# Mutating a nanobody against an HxlR-family regulator

The surface this nanobody covers is built from two helices, a short loop and the edge of a sheet, mixing hydrophobic side chains with acidic ones. It belongs to an HxlR-family transcriptional regulator from Hyphomicrobiales. All structures and binding changes here are computed by a model, not measured.

Target sequence: MTIPTRPDGKTPLLSSTPAFENDGDGSCPIREVLDRVGDTWSILVIFNLQEGSMRFNALRRTIEGISQRMLTVTLRSLERDGLVSRHVRPTSPPEVEYSLTELGHSLALPIDVLGQWAVRNRDLLRDARSRFDGSIE

Starting nanobody: QLQLVESGGGLVQPGGSLRLSCEASGFDISNYVMYWYRQAPGKQRELVAFITDRGSGAYADSVKGRFTISRDNAKNTVYLQMNSLRPEDTAIYYCAKREIRGFVIIYYWGKGTPVTVSS

Here is the predicted structure of the unmutated complex.
């Protein structure tokens, strides 16, 4: 009994062998993730919290161009999705800090890879856009 | 002046153990996520493990279950306990701190400590 594999020899070609689907909600896990990270502010909050816990105003100052309202909405959404935790330090006065959860850190890894790709290829992307825009005359 | 100094590397037989240390100066690690990376000859530097400012550790799949990251904020030091070492763990190990500015990650690296696993 032999199962064919991909050319790399590690993944069975019969991955289309019936795997049980999600049973009922009809949702696509990839789409759900993209809905969370398809917005610039969510990505930037996750990106900046990789450094460590931060207070609201520190995040606002670090994330150029974000409004107080947009940061509030973004943090609430990320907290709801289990990617960010809000903590009250027992200091005097009490301090509120935000940090990535374990799930948030695991998501930050692929985001970091995407960000590094964007930095490396910024000029190529800009040049391609310029050539396209110049050819539409 | 921000510095990270790694120590504890060396030559060890397969199956052996080493404990790496990273002593920081010029900043207080207690508020930062701290990282261990490694770079084998001819390869890109890769993430091995990190420890959050709240003390939770995370690991690359290749070292999970064998390596343990920890921190001692009072000594401003991060540790990497490496057990069940394999020849593929041979690399220069770097401690790192990351600073995020927008979409740019600025790394502060130590000088590295070489680890060789060979019979």
């Amino acid at each position: 009994m032999t199962i064919p594999t991909r050319p790399d020899g590690k993944t069975p070609l019969l991955s289309s062998t019936p795997a049980f689907e999600n049973d009922g909600d009809g949702s696509c896990p990839i789409r759900e993730v993209l809905d969370r990270v398809g917005d610039t502010w969510s990505i930037l909050v996750i990106f900046n919290l990789q450094e460590g816990s931060m207070r609201f105003n520190a995040l606002r100052r670090t994330i150029e161009g974000i409004s107080q309202r947009m940061l509030t909405v973004t943090l609430r959404s990320l907290e709801r999705d289990g990617l960010v935790s809000r903590h009250v330090r027992p200091t005097s006065p009490p301090e509120v800090e935000y940090s990535l959860t374990e799930l948030g850190h695991s998501l930050a890894l692929p985001i970091d890879v995407l960000g590094q790709w964007a930095v490396r290829n910024r000029d190529l992307l800009r040049d391609a856009r310029s050539r396209f825009d110049g050819s539409i005359e | 002046q921000l510095q990270l100094v790694e120590s504890g590397g060396g030559l060890v037989q397969p199956g052996g153990s080493l404990r790496l240390s990273c002593e920081a100066s010029g900043f207080d690690i207690s508020n930062y996520v701290m990282y261990w990376y490694r770079q084998a000859p001819g390869k890109q530097r890769e993430l091995v493990a990190f420890i959050t400012d709240r003390g939770s550790g995370a690991y690359a799949d290749s070292v999970k279950g064998r390596f343990t990251i920890s921190r001692d904020n009072a000594k401003n030091t991060v540790y990497l306990q490496m057990n069940s070492l394999r020849p593929e763990d041979t690399a220069i190990y770097y401690c790192a701190k990351r600073e995020i500015r927008g979409f740019v990650i600025i790394y502060y690296w130590g000088k590295g400590t070489p680890v060789t696993v060979s019979s």

At the outset, the nanobody's CDR1 loop meets target Gln50 and Glu51, CDR2 lies against Ser53 and His105, and CDR3 covers Leu44 and Phe47. Each variant mutates the working design, meaning the best nanobody so far, and is compared with it.

## Asp28 to Thr, Ile100 to Val

Asp28 in CDR1 has no steady contact, while Ile100 in CDR3 rests on target Phe47 and Asn48 and hydrogen-bonds to Glu51 through its backbone. What does removing a charge and a methyl group do?

Prediction: Affinity is about level, and the starting design stays. The variant's placement is uncertain.

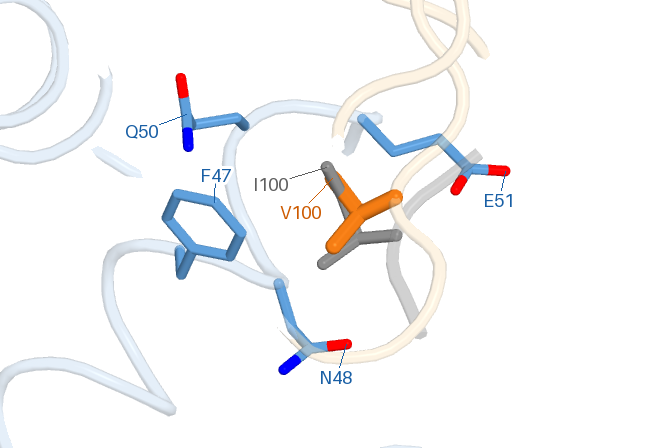
Ile100 to Val near target Phe47, Asn48 and Glu51, with the old side chain gray, the new one orange and the target's residues blue. The close-ups each come from a single predicted structure, whose polar contacts are dashed; the text goes by what most predictions agree on, which may be fewer bonds.

## Asn31 to Ile, Phe50 to Pro

Asn31 in CDR1 grazes target Glu51 and Gly52, and Phe50 in CDR2 leans on target His105. How do isoleucine and proline compare?

Prediction: Affinity falls, and no reliable pose emerges. Proline removes an aromatic ring and a backbone hydrogen-bond donor, which may matter, though either mutation could be responsible.

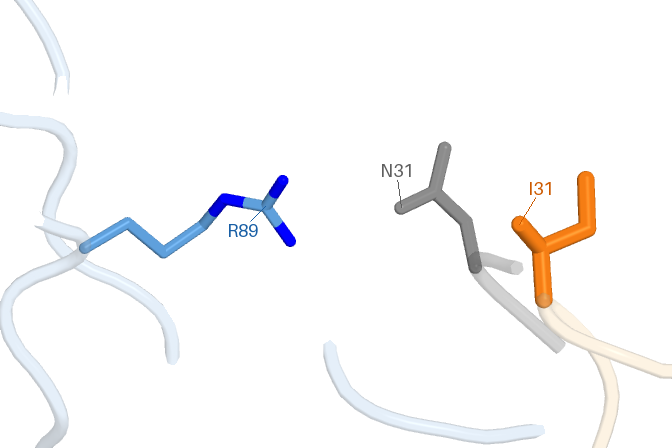
Asn31 to Ile, with target Arg89.

## Arg54 to Ser, Arg98 to Asn

Arg54 in CDR2 touches target His87. Arg98 in CDR3 hydrogen-bonds to target Gln50 and forms a salt bridge with Asp112. What if both become short and neutral?

Prediction: Affinity falls. The geometry is unresolved, but losing positive charge beside an acidic surface is a plausible cost.

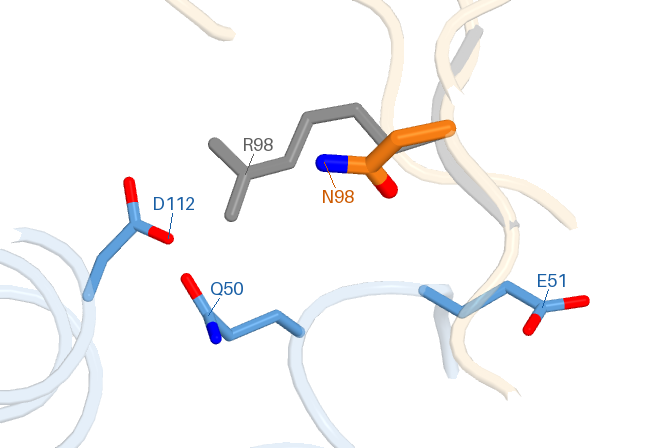
Arg98 to Asn, overlaid on the working design's pose, with target Gln50, Glu51 and Asp112.

## Asp53 to Arg, Ile105 to Phe

Asp53 in CDR2 sits against target Gly52 and hydrogen-bonds to Ser53, while Ile105 in CDR3 contacts target Phe47. How do larger residues fare?

Prediction: The pair lowers affinity and leaves the binding mode unclear. Arginine may forfeit aspartate's hydrogen bonds, or the new ring may fit poorly.

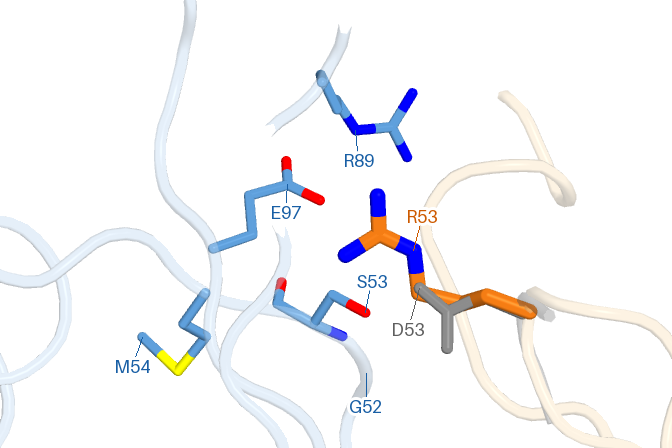
Asp53 to Arg, overlaid on the working design's pose, with target Gly52, Ser53 and Arg89.

## Ile100 to Val

Ile100 still lies on target Phe47 and Asn48, its backbone bonded to Glu51. What does valine do alone?

Prediction: Affinity is essentially unchanged, so the working design stands. Valine keeps those contacts, suggesting that the extra methyl is dispensable. New contacts elsewhere, including a hydrogen bond from Arg54 to target His87, bring no clear benefit.

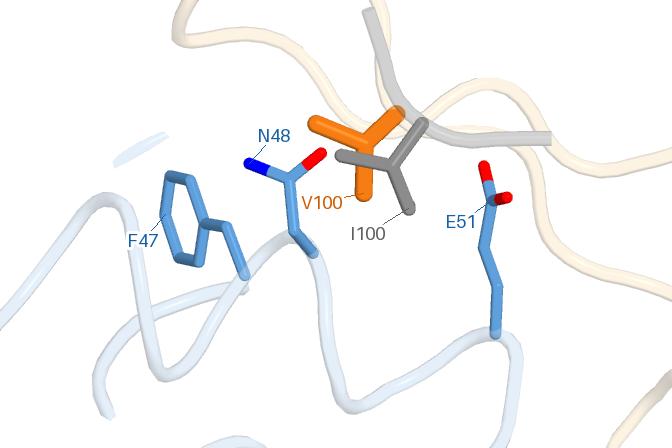
Ile100 to Val, with target Phe47, Asn48 and Glu51.

## Phe103 to Tyr, Ile105 to His

In CDR3, Phe103 covers target Leu44 and shares Phe47 with the nanobody's Ile105. What happens when both become more polar?

Prediction: Affinity falls. There is no dependable structure, but polar groups may be costly to bury on this hydrophobic patch.

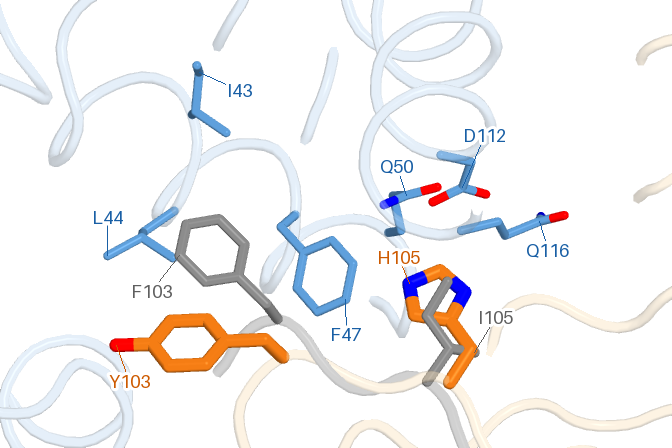
Phe103 to Tyr and Ile105 to His, with target Leu44, Phe47 and Asp112.

## Arg98 to His

Arg98 reaches target Gln50 and Asp112. How does histidine compare?

Prediction: This mutation alone lowers affinity. Its contacts are uncertain, but a shorter, mostly neutral side chain probably pairs less well with nearby acids.

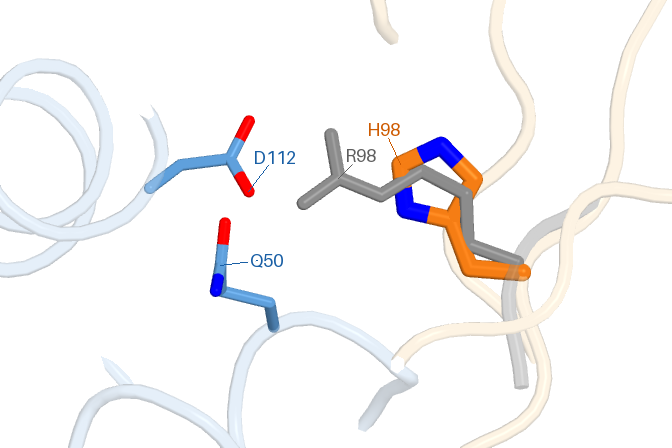
Arg98 to His, overlaid on the working design's pose, with target Gln50 and Asp112.

## Asn31 to Lys, Ala58 to Phe

Asn31 only brushes target Glu51 and Gly52, and Ala58 in CDR2 has no consistent partner. What comes of adding a charge and a ring?

Prediction: Affinity rises, and this becomes the working design. Phe58 settles against target Glu102 and His105, while Lys31 remains peripheral and nanobody Tyr35 loses its bond to the backbone of target Gln50. Covering more helix is the likelier source of the gain, though the mutations are not separated.

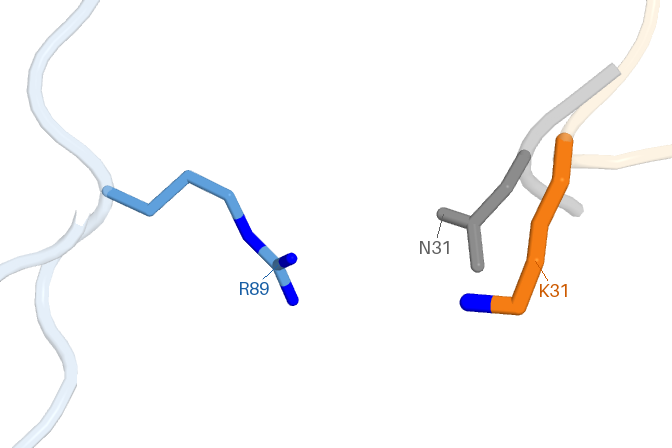
Asn31 to Lys, with target Arg89.

## Val33 to Thr, Asp53 to Tyr

Val33 in CDR1 touches target Glu51, and their backbones share a hydrogen bond. Asp53 engages target Gly52 and Ser53. What do hydroxyl-bearing replacements do?

Prediction: Affinity rises, and both mutations are carried forward. Thr33 keeps valine's contacts and adds a bond to the backbone of target Gln50. Tyr53 hydrogen-bonds to the backbones of target Leu49 and Leu100, lying against Gln50 through Ser53, Ser99 and His105. Both may help by satisfying backbone polar groups. Nearby, Arg54 gains a bond to target Ser99, and Phe50 leaves target His105.

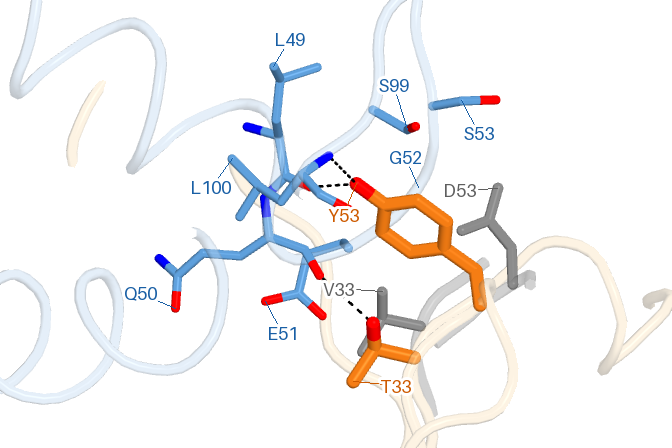
Asp53 to Tyr and Val33 to Thr, with target Leu49 through Ser53, Ser99 and Leu100.

## Phe50 to Ile, Tyr53 to Trp

Phe50 now touches target Leu109, and Tyr53 links the backbones of target Leu49 and Leu100. What if the first shrinks and the second grows?

Prediction: Affinity falls sharply. Ile50 still reaches Leu109, but Trp53 loses the hydrogen bonds and touches only target Gly52 and Ser99. That points to tyrosine's shape and hydroxyl, without ruling out a cost from Ile50.

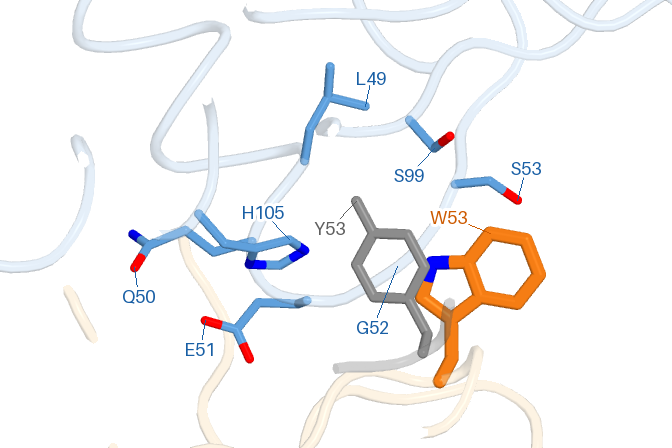
Tyr53 to Trp, with target Leu49, Gly52, Ser99 and His105.

## Thr52 to Gln, Tyr53 to His

Both CDR2 residues contact target His105, and Tyr53 also bonds to the target's backbone. How do glutamine and histidine fare?

Prediction: There is a large fall in affinity, with no trustworthy pose. Histidine may be too short to reach tyrosine's partners, and glutamine may crowd the helix.

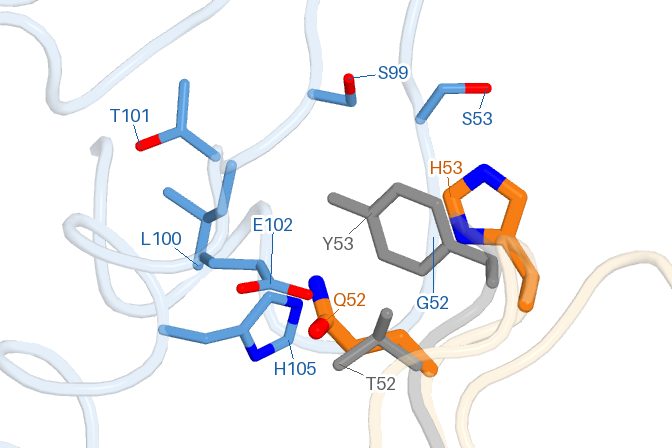
Tyr53 to His and Thr52 to Gln, with target Ser99, Leu100 and His105.

## Arg98 to Glu, Gly102 to Ser

Arg98 now forms salt bridges with target Glu51 and Asp112, while Gly102 in CDR3 skims target Phe47 and Asn48. What follows from reversing a charge and adding a small side chain?

Prediction: Affinity falls steeply. The model cannot place this variant reliably, but repulsion between glutamate and those acids is a likely cause. Serine's share is unknown.

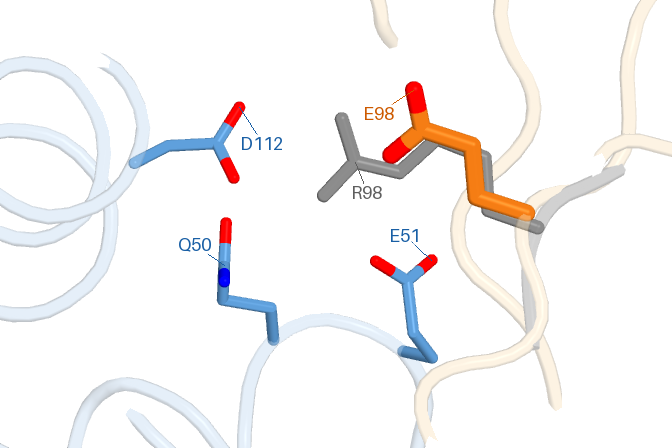
Arg98 to Glu, overlaid on the working design's pose, with target Gln50, Glu51 and Asp112.

## Phe58 to Gly, Ile105 to Glu

Phe58 spans target Glu102, His105 and Ser106, and Ile105 meets target Phe47. What happens with the ring removed and an acid added?

Prediction: Affinity falls a long way, and the nanobody shifts. Gly58 makes no lasting contact, while Glu105 still touches target Phe47 but sits near the like-charged Asp112. Lost packing and repulsion probably both contribute.

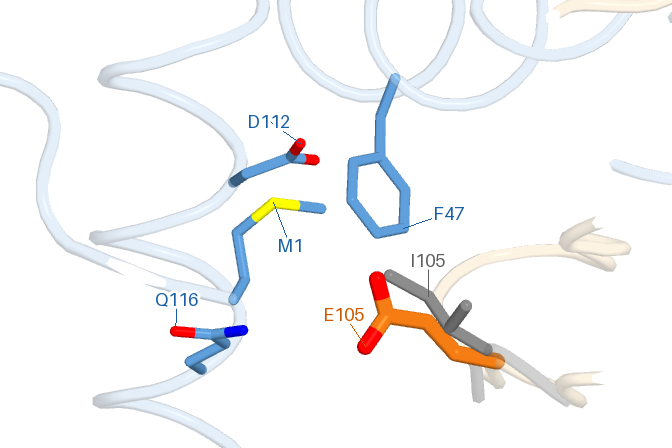
Ile105 to Glu, with target Phe47, Asp112 and Gln116.

## Gly102 to Gln

Gly102 makes only glancing contact with target Phe47 and Asn48. What does a long polar side chain do here?

Prediction: Affinity rises sharply, giving a new working design. Gln102 lies against target Glu64 and hydrogen-bonds to its backbone, plausibly giving CDR3 another anchor. Elsewhere, Tyr35 bonds to target Gln50, and Phe50 gains contact with target Gln50 and His105. Arg98 loses its links to target Gln50 and Asp112, so those particular pairings appear dispensable.

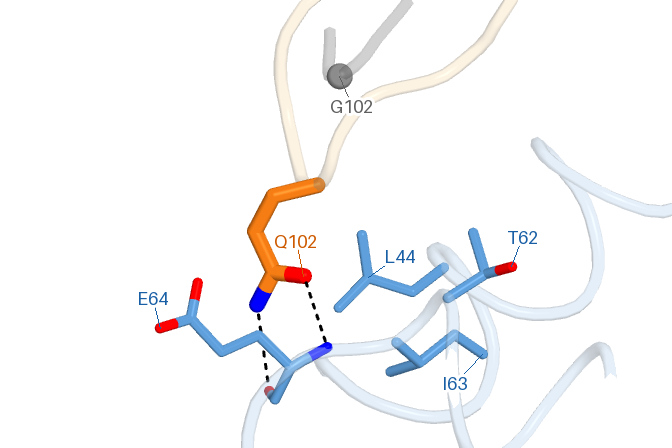
Gly102 to Gln, with target Leu44, Thr62, Ile63 and Glu64.

## Phe58 to Ile, Phe103 to Tyr

Phe58 covers target Glu102, His105, Ser106 and Leu109, and Phe103 now sits on target Thr40, Ile43 and Leu44. What does replacing both phenylalanines do?

Prediction: Affinity falls, so neither mutation is kept. Ile58 retains only His105 and Leu109. Tyr103 keeps Leu44 and bonds to the backbone of target Glu64, which nanobody Gln102 no longer touches. Thinner packing and a displaced glutamine could each explain the loss.

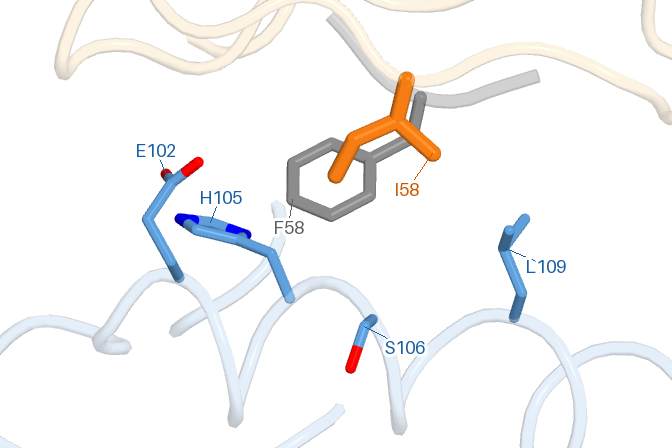
Phe58 to Ile, with target Glu102, His105, Ser106 and Leu109.

## The resulting nanobody

The best design carries Asn31 to Lys, Val33 to Thr, Asp53 to Tyr, Ala58 to Phe and Gly102 to Gln. Its predicted affinity is far above the starting design's, and its interface is modelled with confidence.

Final sequence: QLQLVESGGGLVQPGGSLRLSCEASGFDISKYTMYWYRQAPGKQRELVAFITYRGSGFYADSVKGRFTISRDNAKNTVYLQMNSLRPEDTAIYYCAKREIRQFVIIYYWGKGTPVTVSS

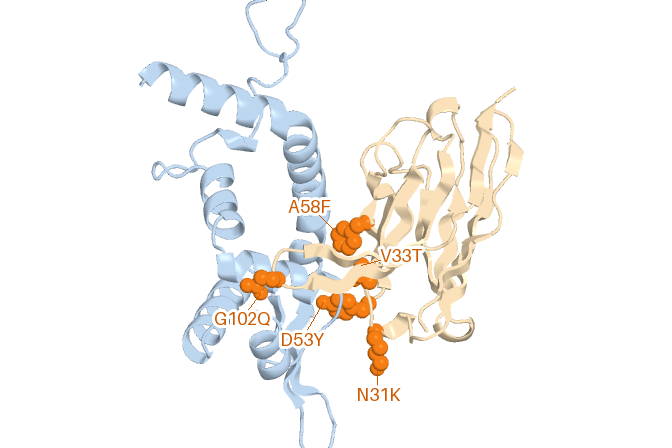
The final complex, with the target pale blue, the nanobody pale orange and the mutated side chains as orange spheres.

## What this target wants

The predictions favor side chains that hydrogen-bond to the target's backbone: Thr33 to Gln50, Tyr53 to Leu49 and Leu100, and Gln102 to Glu64. Only glutamine's benefit is shown in isolation.

They also favor hydrophobic cover on the helices, with nanobody Phe50 and Phe58 over target His105 and Leu109, Phe103 over target Leu44, and isoleucine or valine at position 100 over target Phe47. Position 98 does best as arginine, beside target Glu51.

In the nanobody, the predictions argue against acids at 98 or 105, shorter neutral residues at 98, tryptophan or histidine in place of Tyr53, smaller residues in place of Phe50 or Phe58, and tyrosine at 103. Apart from histidine at 98, these warnings come from paired mutations, so the blame on any one residue is an inference.